Side-chain substitutions in a minibinder against a reverse transcriptase-like protein

Target, a reverse transcriptase-like protein from Bacteria candidate phyla: MVLYTDGGARGNPGPAAVGAVAYDAAGKELFRLSKYIGETTNNVAEYRAVVVGLEALKKRLGLRKTKEAEVEVRLDSELVARQLNGAYQVKEEHLWPWFMRVHNLRVAMFPRLCFTHIPRAQNAQADALVNAALDAQDAVGR

Starting minibinder, 90 residues: HHHHFTPEDLKKKKEAKKLLAELLKLVEKILKFLEEKGASEELKNVFKEAKEVVKNLQKEIKEVKPDDLDLVVKQVHIRAKALYQWVELQ

A model of the two together, with the target as the first chain:
Amino acid sequence: MVLYTDGGARGNPGPAAVGAVAYDAAGKELFRLSKYIGETTNNVAEYRAVVVGLEALKKRLGLRKTKEAEVEVRLDSELVARQLNGAYQVKEEHLWPWFMRVHNLRVAMFPRLCFTHIPRAQNAQADALVNAALDAQDAVGR
Amino acid sequence: HHHHFTPEDLKKKKEAKKLLAELLKLVEKILKFLEEKGASEELKNVFKEAKEVVKNLQKEIKEVKPDDLDLVVKQVHIRAKALYQWVELQ
Repeated sequence: MVLYTDGGARGNPGPAAVGAVAYDAAGKELFRLSKYIGETTNNVAEYRAVVVGLEALKKRLGLRKTKEAEVEVRLDSELVARQLNGAYQVKEEHLWPWFMRVHNLRVAMFPRLCFTHIPRAQNAQADALVNAALDAQDAVGR
Repeated sequence: HHHHFTPEDLKKKKEAKKLLAELLKLVEKILKFLEEKGASEELKNVFKEAKEVVKNLQKEIKEVKPDDLDLVVKQVHIRAKALYQWVELQ
């Protein structure tokens, strides 16, 4: 199954949101979500999108199916994908709670998890969800 | 896939158990350090969760079947790499 994630901020730091879309092995949509997450950086928003997406997938599938599922997380942040794959070190202290939460979920719940960097054009649905959450929050704050 | 452990499998399992014992001691030291420094509740909570993950891996490795051994050992090394990376940056 495939989980698309995106996170972004308007400003760095600035108002930020996460978006995620999940598909089963047959290509059927399991869920989509968008969520305003307050003020933070782009990189923190990208990590939070992965955490929120995996938590939603766990809730949808339940513990047993989550442990058996082959899950590919697709994200358009090369930096975050490489950090989660172990190719780059995580040096920024603000990322560590989120980096560790992803690995806690991975080790505990998703033993068959991988992370794939994809071009931004292939992440359009998750990107649209981020923008929708940011637009909705901007309207509220006006 | 074999229904019993090969000699290589038994070596991997023994090394994973030893590493998990070391990781448990390490995460406990990290938690003590974070409490003494007054670290954020968010950071302390993720390391408390990491400790529970190590404890669960200790249970899993004891009961692991030969076909699942490589998967569990992989999870142990992912956990180790993350904890060691954090320590290196302190």

The site centered on a helical stretch of the target, from W96 to V107, flanked by loops carrying G86 and Q89 to K91 at one end and P111 and R112 at the other. The binder covered it with its second helix, using positions between 42 and 60, and its third, using positions between 71 and 89. All structures and effects on binding described here were computed, and none has been tested by experiment.

The first candidate carried W86F, in the third helix, where the binder's tryptophan rested against target W96. The predicted affinity conferred by W86F exceeded that of the starting design. F86 kept the contact with W96, which suggests that a smaller aromatic ring was enough here and may have fitted more easily. This candidate became the parent sequence, the design on which further mutations were made.

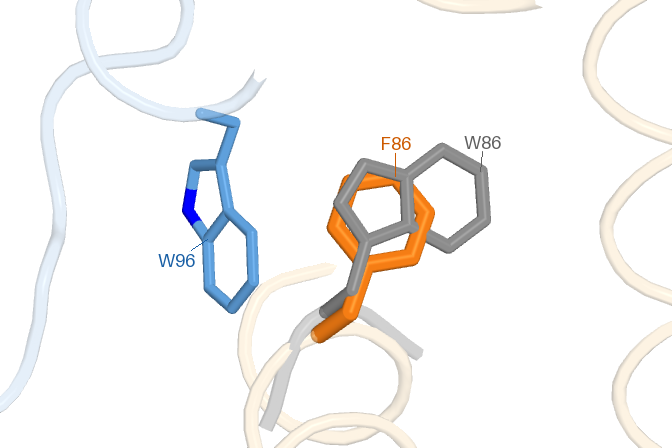
W86F beside target W96, with the old side chain in gray, the new one in orange and the target in blue. Dashes in these pictures mark polar contacts in a single prediction; some don't hold up in repeat predictions, and the text doesn't count them.

L43I altered a second-helix leucine that lay against target W96 and P97. According to the structural model, it greatly decreased binding, and it was discarded. I43 reached only P97, and binder Q85 lost its hydrogen bond to the backbone of target V90. Isoleucine branches closer to the main chain than leucine, so shape probably mattered here as well as hydrophobicity.

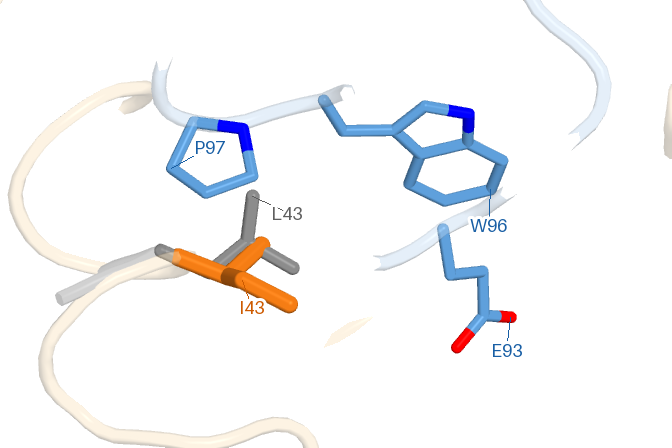
L43I with target E93, W96 and P97.

L43F+R79K replaced the same leucine together with a third-helix arginine that hydrogen-bonded to target N104. When the pair was introduced, the modeled complex was much weaker, and the parent sequence was retained. F43 touched P97 but not W96, while binder E42 lost its hold on P97. K79 kept the bond to N104 and added contact with target V107. Neither mutation was isolated, although both replacements of L43 had now given up W96.

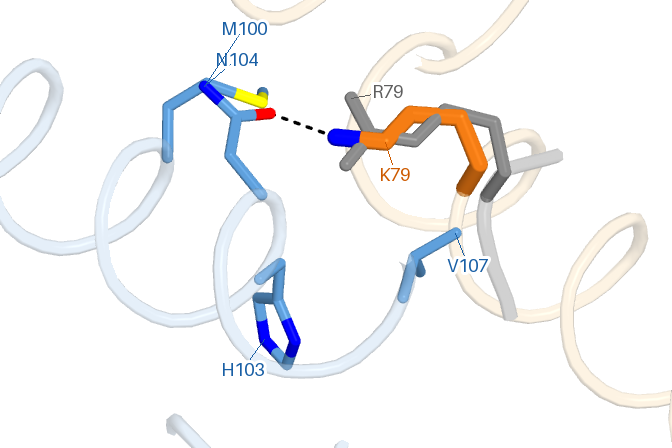
R79K with target M100, H103, N104 and V107.

Q85E placed a charge on a third-helix side chain that contacted target Q89 and W96 and hydrogen-bonded to the V90 backbone. Following Q85E, the complex was predicted to be about equally stable, and the mutation was not adopted. E85 retained only W96, as might be expected of a carboxylate, which cannot donate a hydrogen bond as an amide does. The bond to V90 therefore appeared dispensable in this setting.

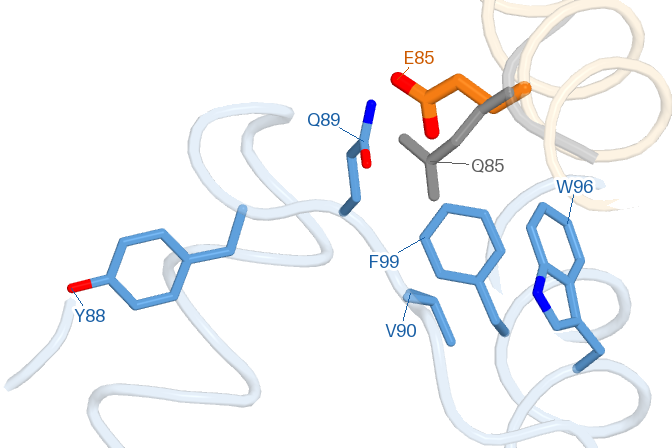
Q85E among target Y88, Q89, V90, W96 and F99.

E49S shortened a second-helix glutamate that only grazed target N104. Swapped into the parent sequence, it severely impaired predicted binding and was dropped. S49 was just as marginal at N104, but the salt bridge from binder E60 to target K67 disappeared, as did the bond from binder Q85 to target V90. The local contacts did not explain so large an effect; serine's low helix propensity may have contributed.

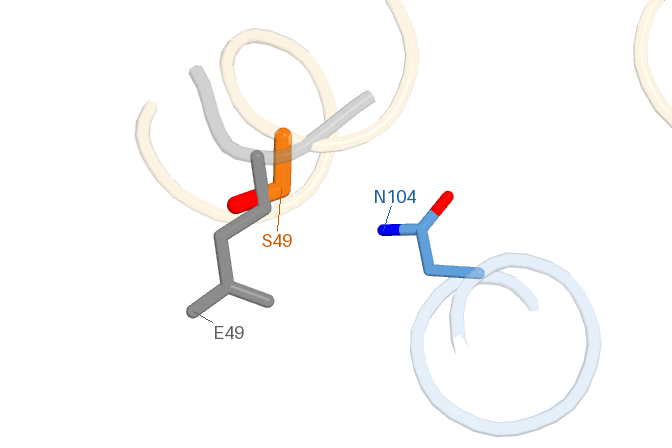
E49S next to target N104.

I78E+L89S made two third-helix residues polar. I78 had lain against target H103, R106 and V107, and L89 against K91 and W96. For this pair, the model expected binding to hold, and the parent sequence stayed unchanged. E78 formed a salt bridge with R106 and S89 a hydrogen bond to W96, while binder K74 bonded to the target backbone at P111. Binder K81 and Q85 lost their bonds to the backbone of target G86 and V90, so gains and losses may have canceled.

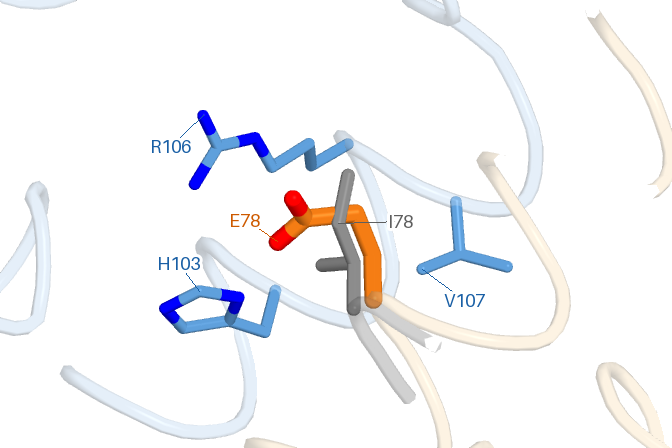
I78E with target H103, R106 and V107.

L89N changed only the leucine that met target K91 and W96, near the binder's C terminus. The computed affinity conferred by L89N surpassed that of the parent sequence. N89 stayed against W96 but left K91, and binder R79 gained packing against target N104. A small polar residue may have suited this helix end, although the contacts offered no clear reason for the gain. L89N was carried forward alongside W86F.

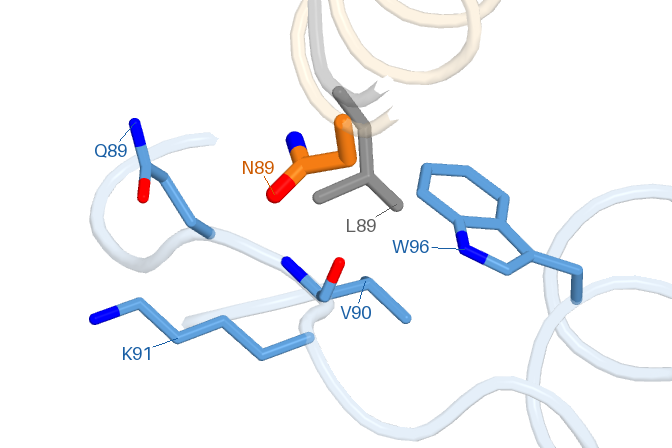
L89N with target Q89, V90, K91 and W96.

E49Y+Q75E involved both contacting helices. Binder E49 leaned on target N104, while Q75 hydrogen-bonded to the backbone of target R106 and V107 and contacted V107 and P111. According to the structural model, the pair sharply decreased binding, and it was rejected. The binder could not be placed reliably on the target, so no new contacts could be assigned. Loss of the hydrogen-bond donor at position 75 was one plausible cause, but the bulky tyrosine could also have been responsible.

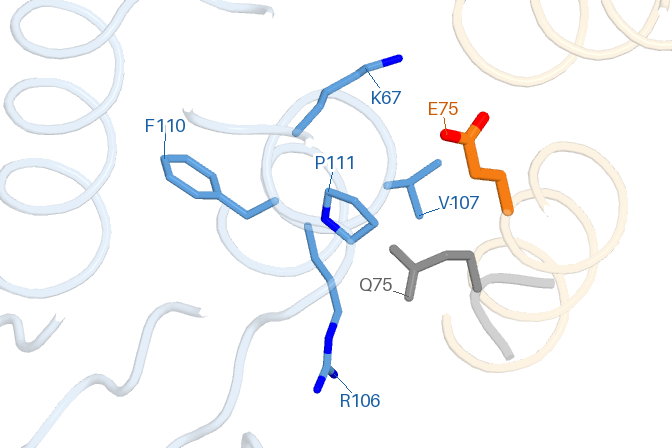
Q75E with target K67, R106, V107, F110 and P111.

R79M+A82V changed the middle of the third helix. R79 hydrogen-bonded to target N104 and the H103 backbone, and A82 touched only H103. When these mutations were introduced, the predicted complex was tighter. M79 lay across target M100 and V107, V82 nestled among W96, F99, M100 and H103, and binder N89 exchanged its W96 contact for a hydrogen bond to the V90 backbone. Fuller coverage of this largely nonpolar face probably outweighed the lost polar bonds, though the two contributions could not be separated. Both mutations entered the parent sequence.

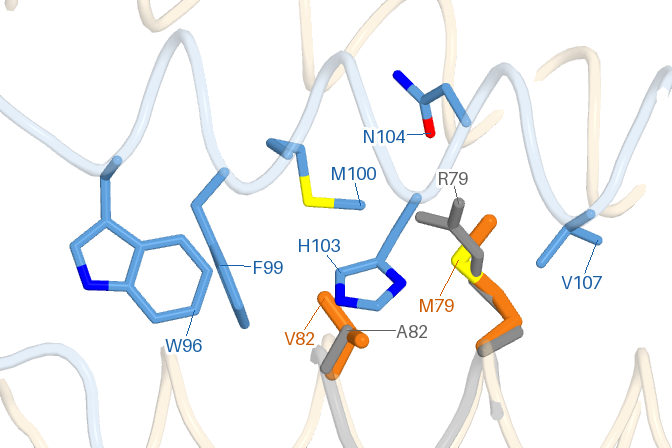
R79M+A82V against target W96, F99, M100, H103, N104 and V107.

K81Q removed the charge from a third-helix lysine that by then only brushed target G86. Following K81Q, the modeled complex was about as stable as before, and lysine was kept. Q81 made no persistent contact with the target, consistent with a peripheral position that contributed little.

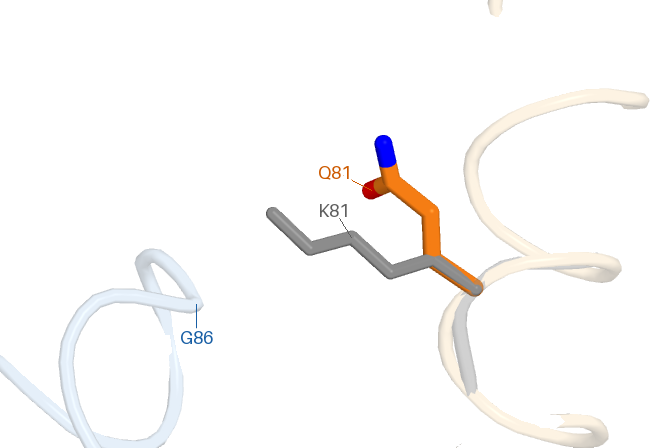
K81Q near target G86.

E42D+L57V trimmed two widely separated second-helix residues, which touched target P97 and V107, respectively. Placed in the parent sequence, the pair did not appreciably alter predicted binding and was not retained. D42 still met P97, whereas V57 scarcely reached V107. Both positions seemed able to accept a shorter side chain of similar chemistry, at least in combination.

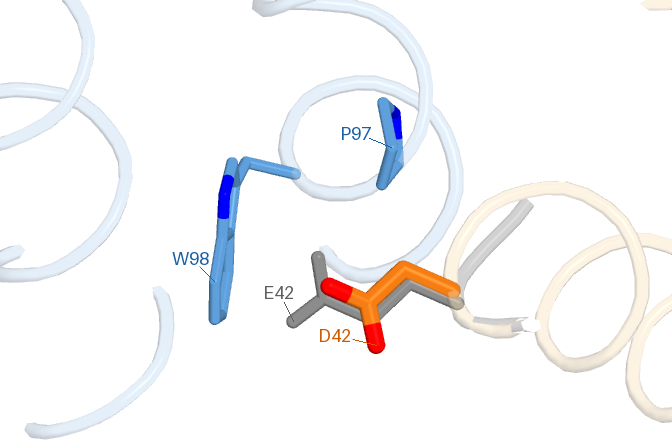
E42D with target P97 and W98.

L83D+E88T replaced two third-helix residues that made only glancing contact, L83 with target M100 and E88 with target Q89. For this candidate, the model expected binding to fall, and it was set aside. D83 remained at the fringe of M100 and T88 had no lasting partner, but binder M79 lost M100 and V82 lost W96. A carboxylate beside the nonpolar patch may have disturbed its packing, although an effect of E88T could not be excluded.

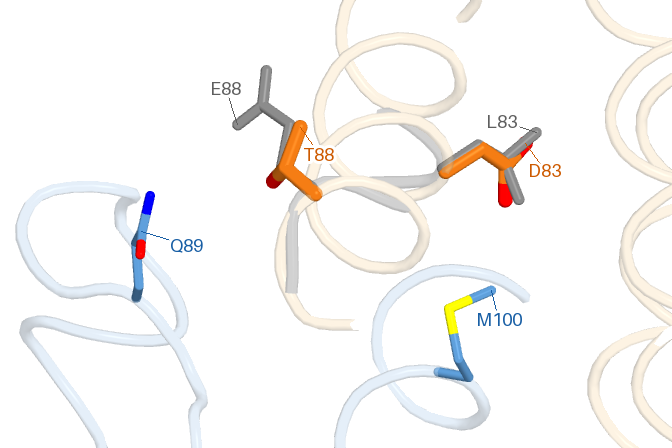
L83D+E88T with target Q89 and M100.

V46F+E88L enlarged a second-helix valine seated on target P97, M100 and R101, and made the glutamate near target Q89 nonpolar. The predicted affinity conferred by the pair roughly equaled that of the parent sequence, which was kept. F46 preserved the valine's contacts and added target W98, while L88 found no stable partner. Binder E49 gained a salt bridge with target R101, and binder L71 parted from target R112. The added contacts evidently brought no net benefit.

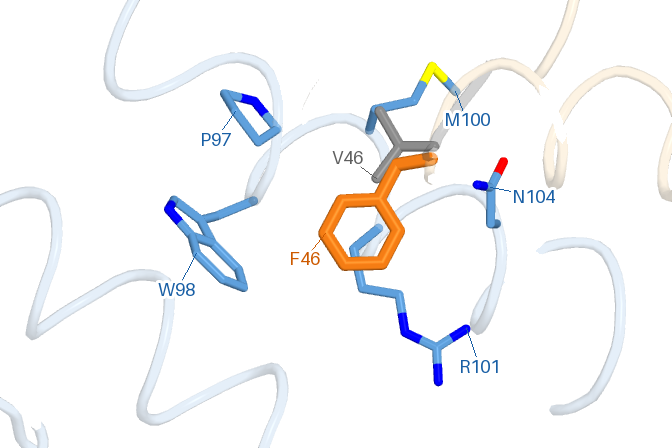
V46F with target P97, W98, M100, R101 and N104.

N89L restored the original leucine in place of the asparagine bonded to the backbone of target V90. According to the structural model, this left binding essentially unaffected, and N89 stayed. L89 again rested on target K91 and W96, apparently a fair exchange for the hydrogen bond. The earlier advantage of asparagine thus seemed to depend on context, since it was not evident once M79 and V82 were present.

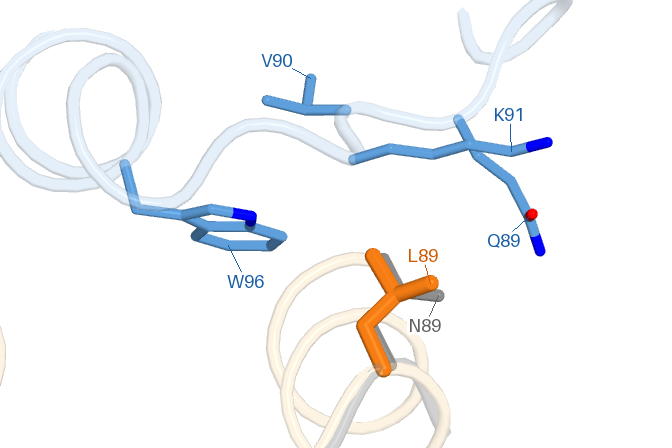
N89L with target Q89, V90, K91 and W96.

Q75F put an aromatic ring where the binder's glutamine hydrogen-bonded to the backbone of target R106 and contacted V107 and P111. When it was introduced, the computed complex was weaker, and the mutation was rejected. F75 kept both packing partners but could not form the hydrogen bond. Binder E60, L71 and I78 lost their interactions with target K67, R112 and R106, respectively, and binder K74 came close to the like-charged R106. The glutamine amide probably helped to hold this end of the interface in register.

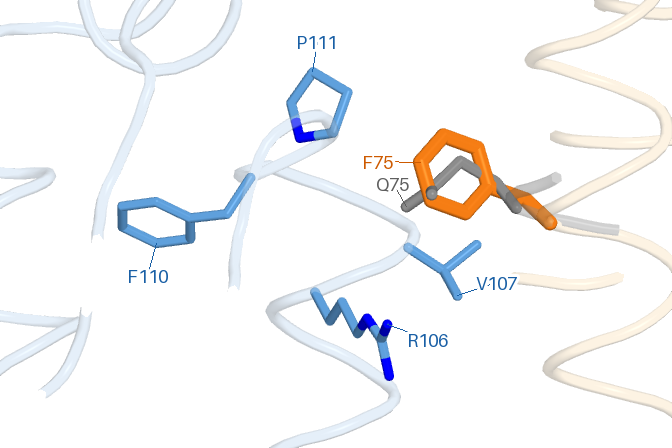
Q75F with target R106, V107, F110 and P111.

K81R exchanged one basic residue for another at the position that skimmed target G86. For K81R, the model expected binding to hold, and the parent sequence was left as it was. Like glutamine before it, R81 formed no consistent contact, again suggesting that little depended on this side chain.

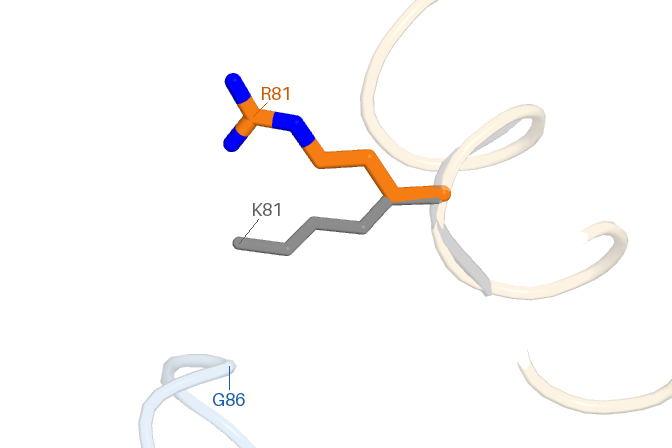
K81R near target G86.

The best design overall carried R79M+A82V+W86F+L89N. It was predicted to bind far better than the starting design, and its interface was modeled with confidence.

Final sequence: HHHHFTPEDLKKKKEAKKLLAELLKLVEKILKFLEEKGASEELKNVFKEAKEVVKNLQKEIKEVKPDDLDLVVKQVHIMAKVLYQFVENQ

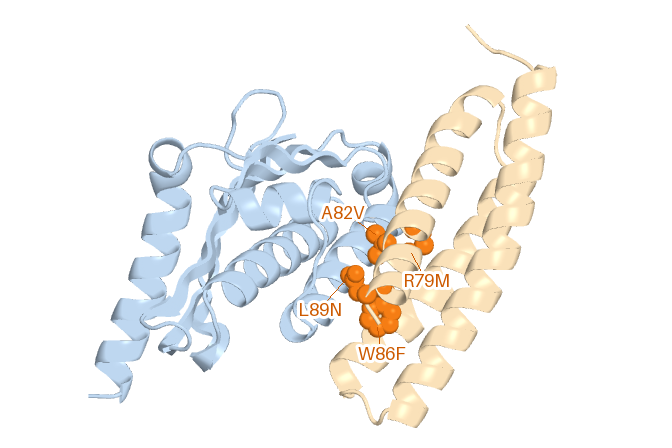
The final complex, with the target in pale blue, the binder in pale orange and side chains that differ from the start as orange spheres.

Taken together, the predictions favored well-fitted nonpolar side chains over the target face formed by W96, P97, F99, M100 and V107. On the binder, this meant leucine at 43 to span W96 and P97, phenylalanine rather than tryptophan at 86, and methionine at 79 paired with valine at 82, supported by contacts from V46, F47, V53 and I78. Toward target P111, they favored glutamine at 75, able to hydrogen-bond to the R106 backbone, with L71 packed nearby and E60 paired with target K67. Position 89 accepted asparagine or leucine in the final setting, and the substitutions tried at 81 and 85 made little difference, as did those at 42, 46, 57 and 78 within their pairs. The predictions disfavored isoleucine at 43, serine at 49 and phenylalanine at 75. They also disfavored L43F+R79K, E49Y+Q75E and L83D+E88T, which argued more tentatively against aromatic bulk at 43 or 49 and against acidic residues at 75 or beside the hydrophobic center of the interface.